The starting design is an 88-residue helical minibinder that lies against the strands and neighboring loops of its target, a C6 domain-containing protein from Strongyloidea. All structures and binding outcomes described here are predictions, with no measurements behind them.

Target sequence: MSTLILLLSFLVYSVNTLPPKGCTSCLMVPVERHPHSGGFEVQKVIDAKGCFTQRLKCRGNKPNADTFVQFNQGSSGFLAHGEQEVKLECTNDGQWQFAHSGSESITVESMACLST

Starting design: SDPPLEKLLDNAPEFEEQLKYTKNPTVFVITAIFVLSLIDQSKDPELKAKYEEIKKKRLSTKELKKEMPKVMKIVMRKRKEYIKRKQQ

In silico complex, binder last:
């Protein structure tokens, strides 16, 4: 086996095994407290591609209270019956994104859990 | 008696002003949540039915901005009746 073939194999192996840099670079998103804030649980998980994800559980202040997950100081958000869970994915650009079903993603810069 | 409904009706003009005119999206959401919380605690069947309609699905902030004027229309009508009844 020629030295050139060994060098090419090493180079391909090295490139193919480098960890994803951008999608593990996301910083903590600020969680804001407001009047009527509920319980907000954040769990970081690494997905199958080696990228950071977050599961966010917004719990109400009372049993069966409704919840509002607020993104970006109120620019986006969702009211739901009872507790709700949303998932954020870290992009290769180091941004947390929430994908609304069948539509545009939202880059998340801050978040809050509000309760009825 | 229905203290959550009374609190809602007594403060309804202030709630409506905030929901209509605030330029702060967080203030809008907090005010909306507070109004809906009072409705949830109240015994008024019309308001509770309106709230049940709203919570049938996960609403975005944009959709909530469309629904809250409809909620407040009902609240303001009931406030007129409430004030008239208190004057008897």
């Amino acid at each position: 086996m020629s030295t050139l073939i060994l060098l090419l194999s090493f180079l391909v192996y090295s490139v193919n095994t480098l960890p994803p840099k951008g999608c593990t670079s996301c910083l903590m998103v600020p969680v804001e407290r407001h009047p009527h804030s509920g319980g907000f649980e954040v769990q970081k998980v690494i997905d199958a591609k080696g990228c950071f994800t977050q599961r966010l559980k917004c719990r109400g202040n009372k049993p069966n209270a409704d919840t509002f997950v607020q993104f970006n100081q109120g620019s986006s958000g969702f009211l739901a019956h009872g507790e709700q869970e949303v998932k954020l994915e870290c992009t290769n650009d180091g941004q947390w994104q929430f994908a609304h079903s069948g539509s545009e993603s939202i880059t998340v810069e801050s978040m809050a859990c509000l309760s009825t | 008696s229905d203290p959550p409904l009374e609190k809602l009706l007594d403060n309804a003009p202030e709630f409506e002003e905030q929901l209509k005119y605030t330029k702060n999206p967080t203030v809008f959401v907090i005010t909306a949540i507070f109004v809906l919380s009072l409705i949830d605690q109240s015994k008024d069947p019309e308001l509770k039915a309106k709230y049940e309609e709203i919570k049938k699905k996960r609403l975005s902030t944009k959709e909530l901005k469309k629904e809250m004027p409809k909620v407040m229309k009902i609240v303001m009508r009931k406030r007129k009746e409430y004030i008239k009844r208190k004057q008897q």

Along the binder's second helix, P25 rests on target G74, T26 hydrogen-bonds to target Q70, and V29 and I33 cover a hydrophobic patch formed by target F68 and L114. Binder I30 and F34 lean on the target loop running from H34 to H36. On the third helix, binder Y51 hydrogen-bonds to target D66, and binder K55 lies against target H81. The binder's R58 to T61 then follow a target strand, making backbone hydrogen bonds with its G77 and L79, and L64 on the binder's fourth helix reaches target F68.

The first variant carries P25G, and computed binding goes up sharply. Proline presses against target G74, whereas glycine only grazes target Q70, Q73 and G74, and binder F34 loses its contact with target H36. The contacts alone do not explain the gain, though removing the rigid ring may let the helix settle more comfortably beside the target loop. This variant becomes the current lead.

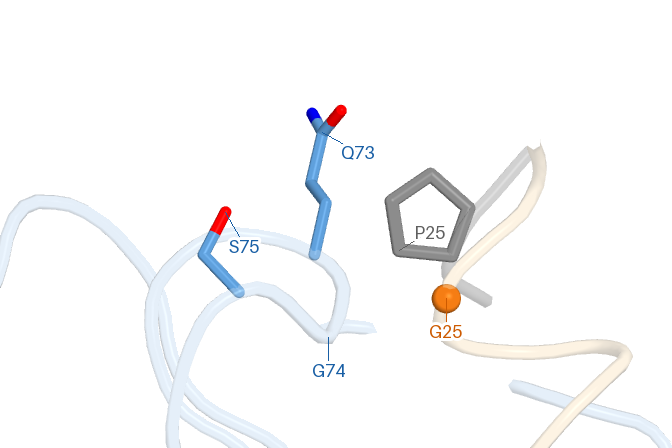
P25G is shown with the old side chain in gray, the new residue in orange, and target Q73, G74 and S75 in blue. Here and below, any dashes link polar atoms that lie close in one sampled model; the description keeps to bonds found in a majority of the models.

The swap R58M, in the loop after the third helix, is strongly disfavored by the calculation. Arginine lies across target F78 and A80 and hydrogen-bonds to target Q84, while the methionine variant cannot be placed reliably on the target. Methionine resembles arginine's nonpolar stem but lacks its hydrogen-bonding tip, which may be what anchors this loop. The lead keeps R58.

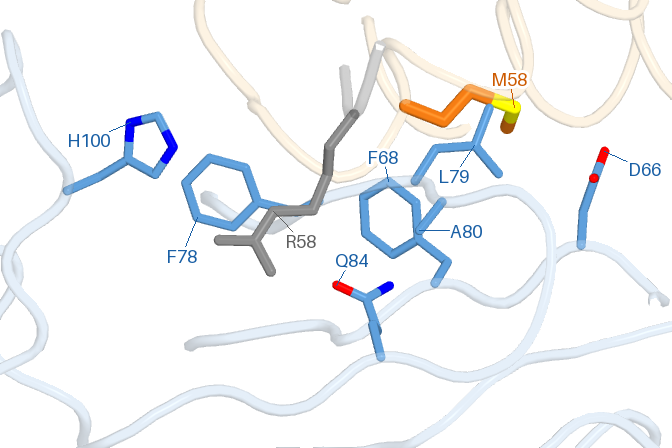
R58M is overlaid on the lead's pose, near target F78, L79, A80 and Q84.

With I30V, predicted affinity is essentially unchanged. The shorter side chain touches target P35 in place of H36. Binder I33 picks up target H36 and F68, while the third helix loses some packing against target D66 and H81. These shifts may offset one another, and the swap is not kept.

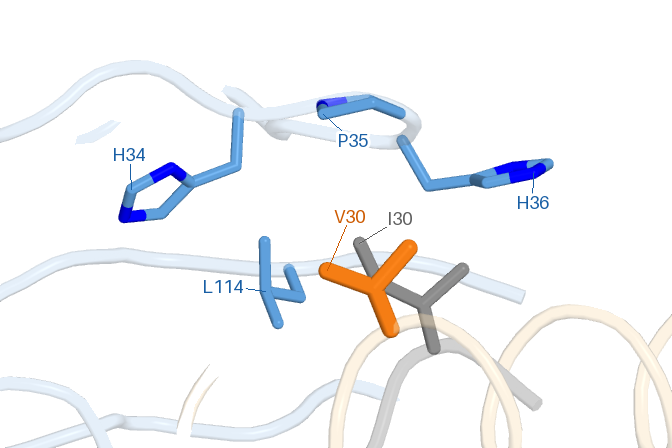
I30V sits beside target H34, P35, H36 and L114.

Combining T26W with L59A sends computed binding far down. Tryptophan reaches target H34 and P35 but gives up threonine's hydrogen bond to target Q70. Alanine preserves the backbone bond to target L79, yet its neighbor, binder R58, no longer rests on target F78 and A80. Either the added bulk or a loosened loop could be responsible, and neither swap is carried forward.

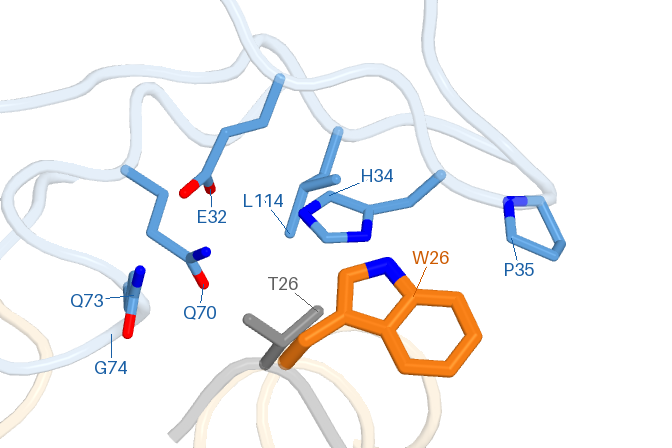
T26W, one of the two swaps, appears among target H34, P35, Q70 and Q73.

The variant with I33L and R58D ranks far lower than the current lead. Leucine keeps isoleucine's contact with target L114 but loses target T116. Aspartate, short and negatively charged, only brushes target F78 and makes neither of arginine's contacts with target A80 and Q84. The R58M result casts suspicion on position 58, although this pair alone cannot separate the two effects. The lead is unchanged.

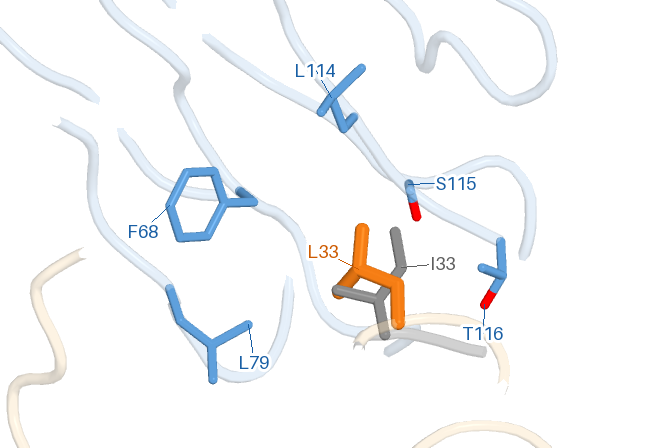
I33L from the double swap is drawn with target F68, L114 and T116.

Predicted affinity decreases with I30S. Isoleucine leans on target H36, whereas the small, polar serine leaves it and just skims target L114. Binder Y51 also loses packing against target D66. Reduced nonpolar coverage is a possible cause, but the second helix gains other contacts, so the explanation is incomplete. The lead retains I30.

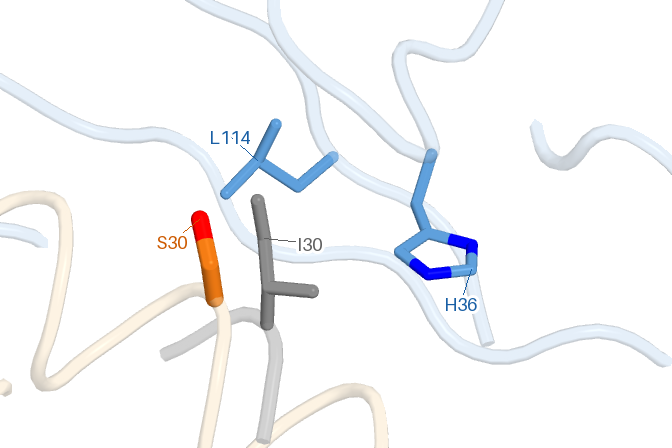
I30S is shown next to target H36 and L114.

I33H is predicted to be highly deleterious. Isoleucine fits against target L114 and T116, and with histidine the model finds no dependable arrangement of the complex. A flat, polar ring probably suits this hydrophobic patch poorly, since burying its nitrogens without hydrogen-bond partners is costly. The swap is dropped.

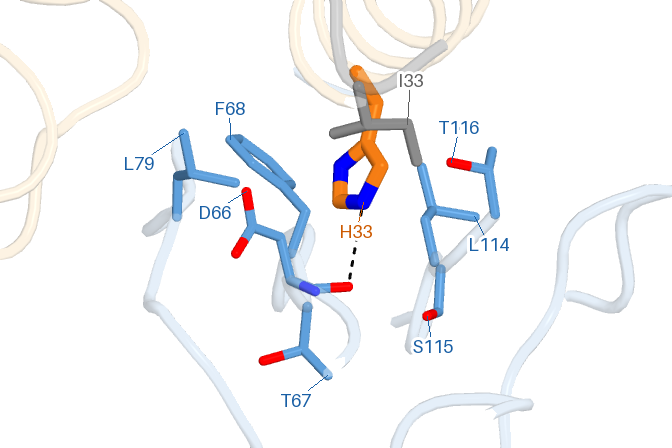
I33H is surrounded by target D66, F68, L114 and T116.

When I33L is made alone, predicted affinity increases. Leucine holds on to target L114 and T116 and also reaches target D66, while binder F34 regains target H36. Leucine has the same volume as isoleucine but branches farther from the backbone, a shape that seems to fit better here. The result also points to R58D as the source of the earlier pair's predicted loss. The current lead now carries P25G and I33L.

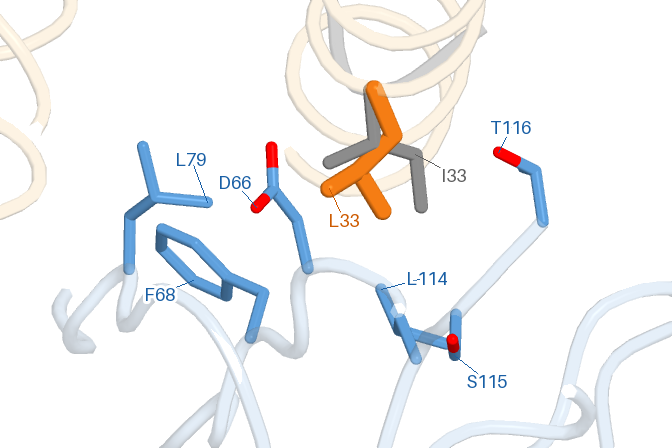
I33L lies near target D66, F68, L114 and T116.

The swap K55R is predicted to be neutral. Arginine rests on target H81 as lysine does and adds a hydrogen bond to it. Such a bond may bring little net gain when water could satisfy the same groups. The lead keeps its lysine.

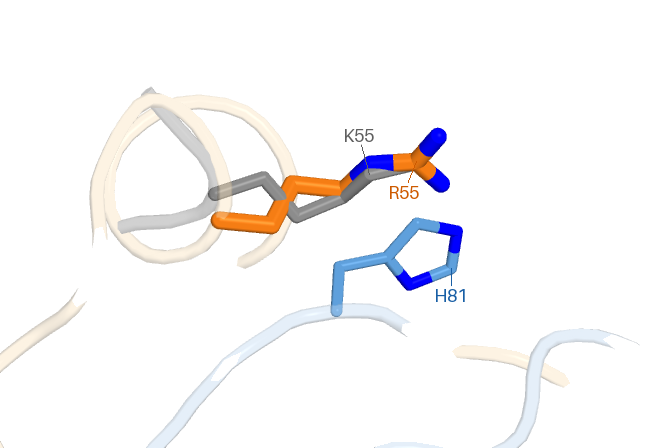
K55R is pictured with target H81.

Made on the current lead, I30S leaves computed binding about where it is. Serine again trades target H36 for a faint touch on target L114, and binder F34 comes away from target H36 and T116. The same swap is disfavored before I33L is present, so a better fit at position 33 may make the neighboring helical turn less important. A swap's effect can depend on its background. I30 stays.

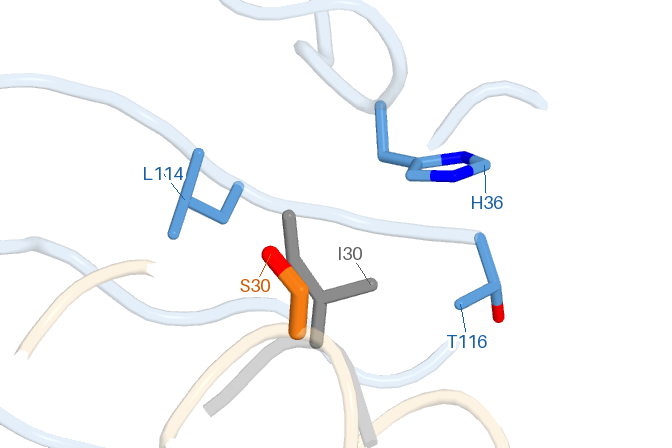
I30S appears with target H36, L114 and T116.

A variant pairing L9A with I30R ranks level with the lead. Position 9, on the binder's first helix, has no lasting contact with the target in either form. Arginine at position 30 meets target P35 in place of H36. Binder F34 loses its contacts, while binder L33 and S37 gain target S115 and T116, respectively. This part of the interface appears able to rearrange at little cost, and neither swap is kept.

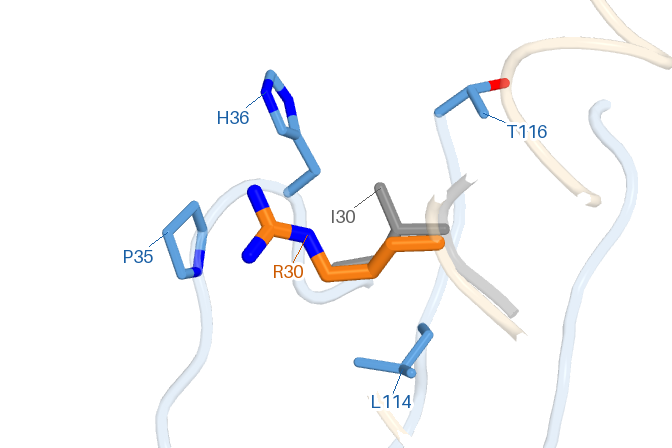
I30R from this pair is drawn beside target P35, H36, L114 and T116.

Together, G25S and Y51F are disfavored by the calculation. Serine restores contact with target G74, the residue that proline touches in the starting design. Phenylalanine lies against target D66 and H81 but lacks the hydroxyl that lets tyrosine hydrogen-bond to D66. Crowding at position 25 and the lost bond are both plausible causes, and the lead stays as it is.

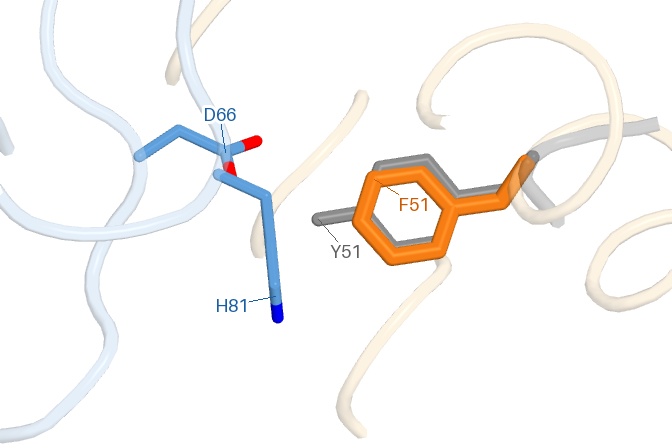
Y51F, one member of the pair, faces target D66 and H81.

F34I with S60N makes no appreciable difference to predicted affinity. Isoleucine scarcely reaches target H36 and T116, both of which phenylalanine covers. Asparagine sits on target F78 much as serine does, and binder L59 loses its packing against target L79. The aromatic ring at position 34 thus appears dispensable, but the lead takes neither swap.

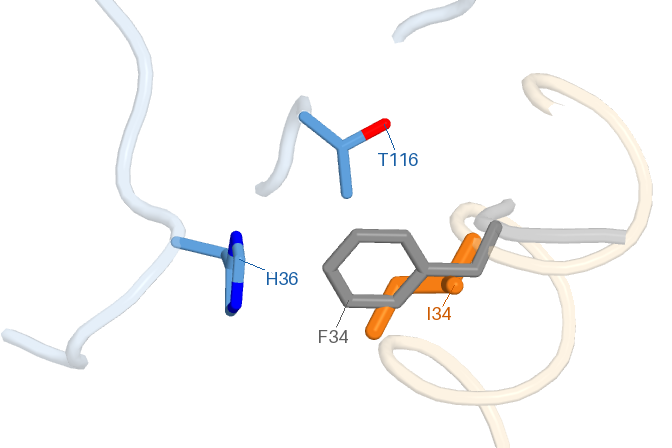
F34I from the double swap is shown near target H36 and T116.

With Y51R and T61M, computed binding goes up. Arginine replaces tyrosine's hydrogen bond to target D66 with a salt bridge, although the like-charged binder D40 now sits close to D66 too. Methionine gives up threonine's side-chain hydrogen bond to target G77 but keeps the backbone one, and it extends its packing from target S76 to F68 and G74. Charge pairing, broader hydrophobic coverage or both could supply the gain. Both swaps join the current lead.

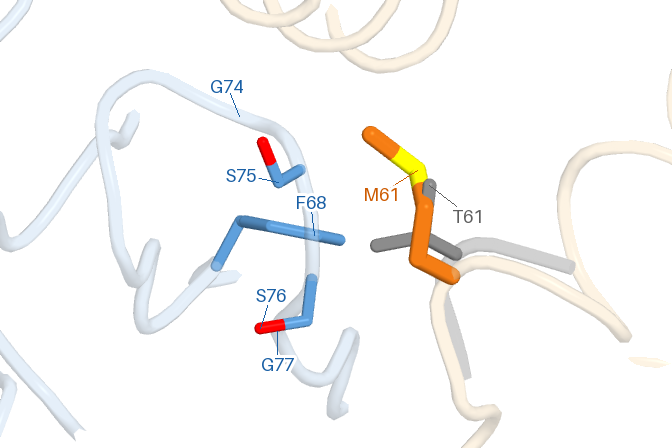
T61M, one of the paired swaps, lies among target F68, G74, S76 and G77.

Predicted affinity decreases steeply with L64K. Leucine on the fourth helix sits against target F68, and the lysine variant yields no trustworthy binding geometry. The likely problem is the cost of stripping water from a charged group to place it in a hydrophobic cluster. L64 is retained.

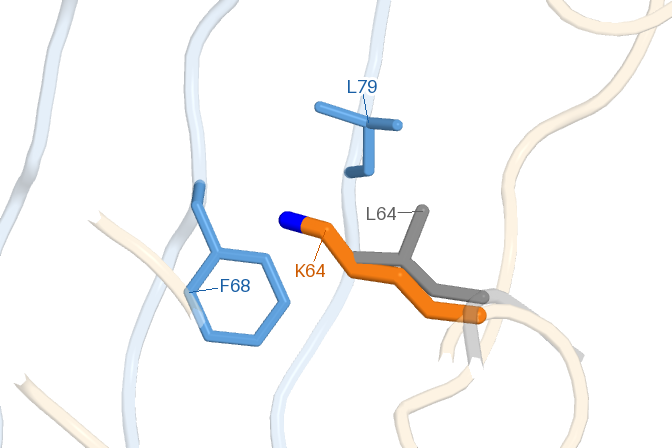
L64K is drawn alongside target F68 and L79.

The combination of V29I and I30L is predicted to be neutral. Isoleucine at position 29 keeps target F68 and L114 and adds target Q70, while leucine at position 30 keeps target H36 and adds target L114. Extra contacts need not help, perhaps because this patch is already adequately covered. The lead is unchanged.

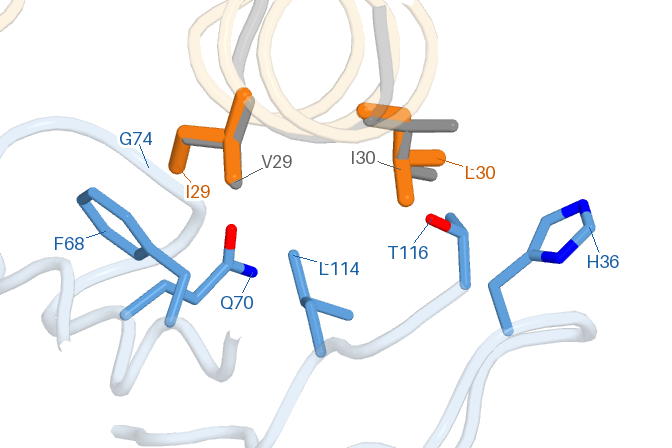
V29I and I30L are shown with target H36, F68, Q70 and L114.

The R51A variant ranks about the same as the current lead. Alanine makes no persistent target contact, but binder K55 moves from target H81 to form its own salt bridge with target D66, and binder L36 gains target L79. The lysine may be standing in for the lost arginine. This hints that T61M matters more in the earlier pair, though the compensation leaves that uncertain. The lead keeps R51.

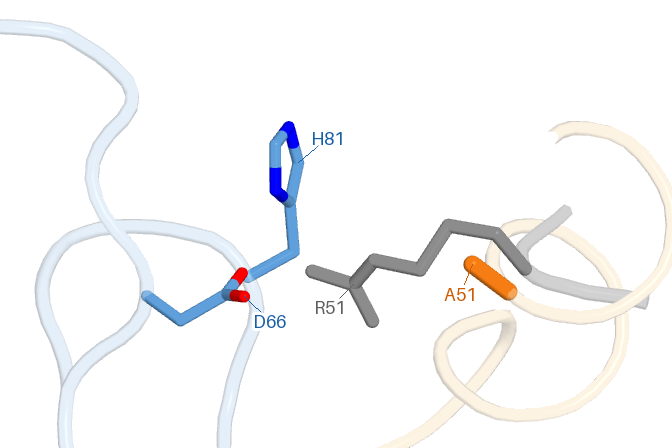
R51A appears opposite target D66 and H81.

The best design overall carries P25G, I33L, Y51R and T61M. It ranks far higher than the starting design in computed binding, and its interface is predicted with confidence.

Final design: SDPPLEKLLDNAPEFEEQLKYTKNGTVFVITALFVLSLIDQSKDPELKAKREEIKKKRLSMKELKKEMPKVMKIVMRKRKEYIKRKQQ

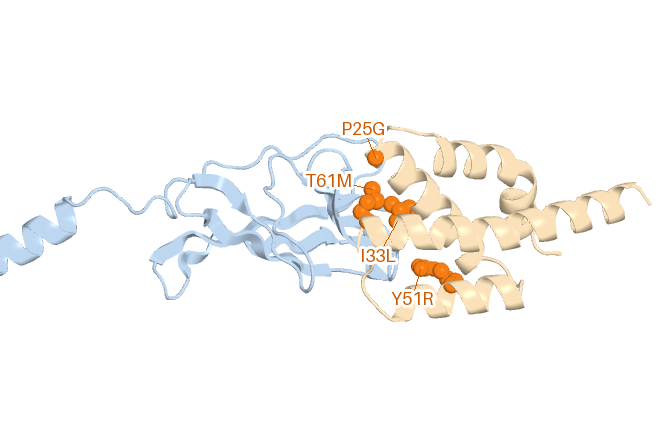
The whole final complex shows the target in pale blue and the binder in pale orange, with side chains that differ from the start as orange spheres.

The predictions favor a binder that covers target F68 and L114 with nonpolar side chains: valine or isoleucine at binder position 29, leucine at 33 and 64, and probably methionine at 61. They also favor arginine at binder position 58, lying across target F78 and A80 and hydrogen-bonding to target Q84, next to a stretch of backbone that pairs with target G77 and L79. Glycine is preferred at binder position 25, beside target G74. Threonine at 26, bonded to target Q70, and leucine at 59 are sensible to keep, although they are only tested together. Target D66 appears to suit a hydrogen-bond donor or a positive charge, which can come from binder position 51 or 55.

Binder positions 30, 34 and 60 are more forgiving, at least with leucine at 33. The changes to avoid, by the calculation, are polar or charged side chains at 33 and 64, replacement of the arginine at 58, and proline at 25.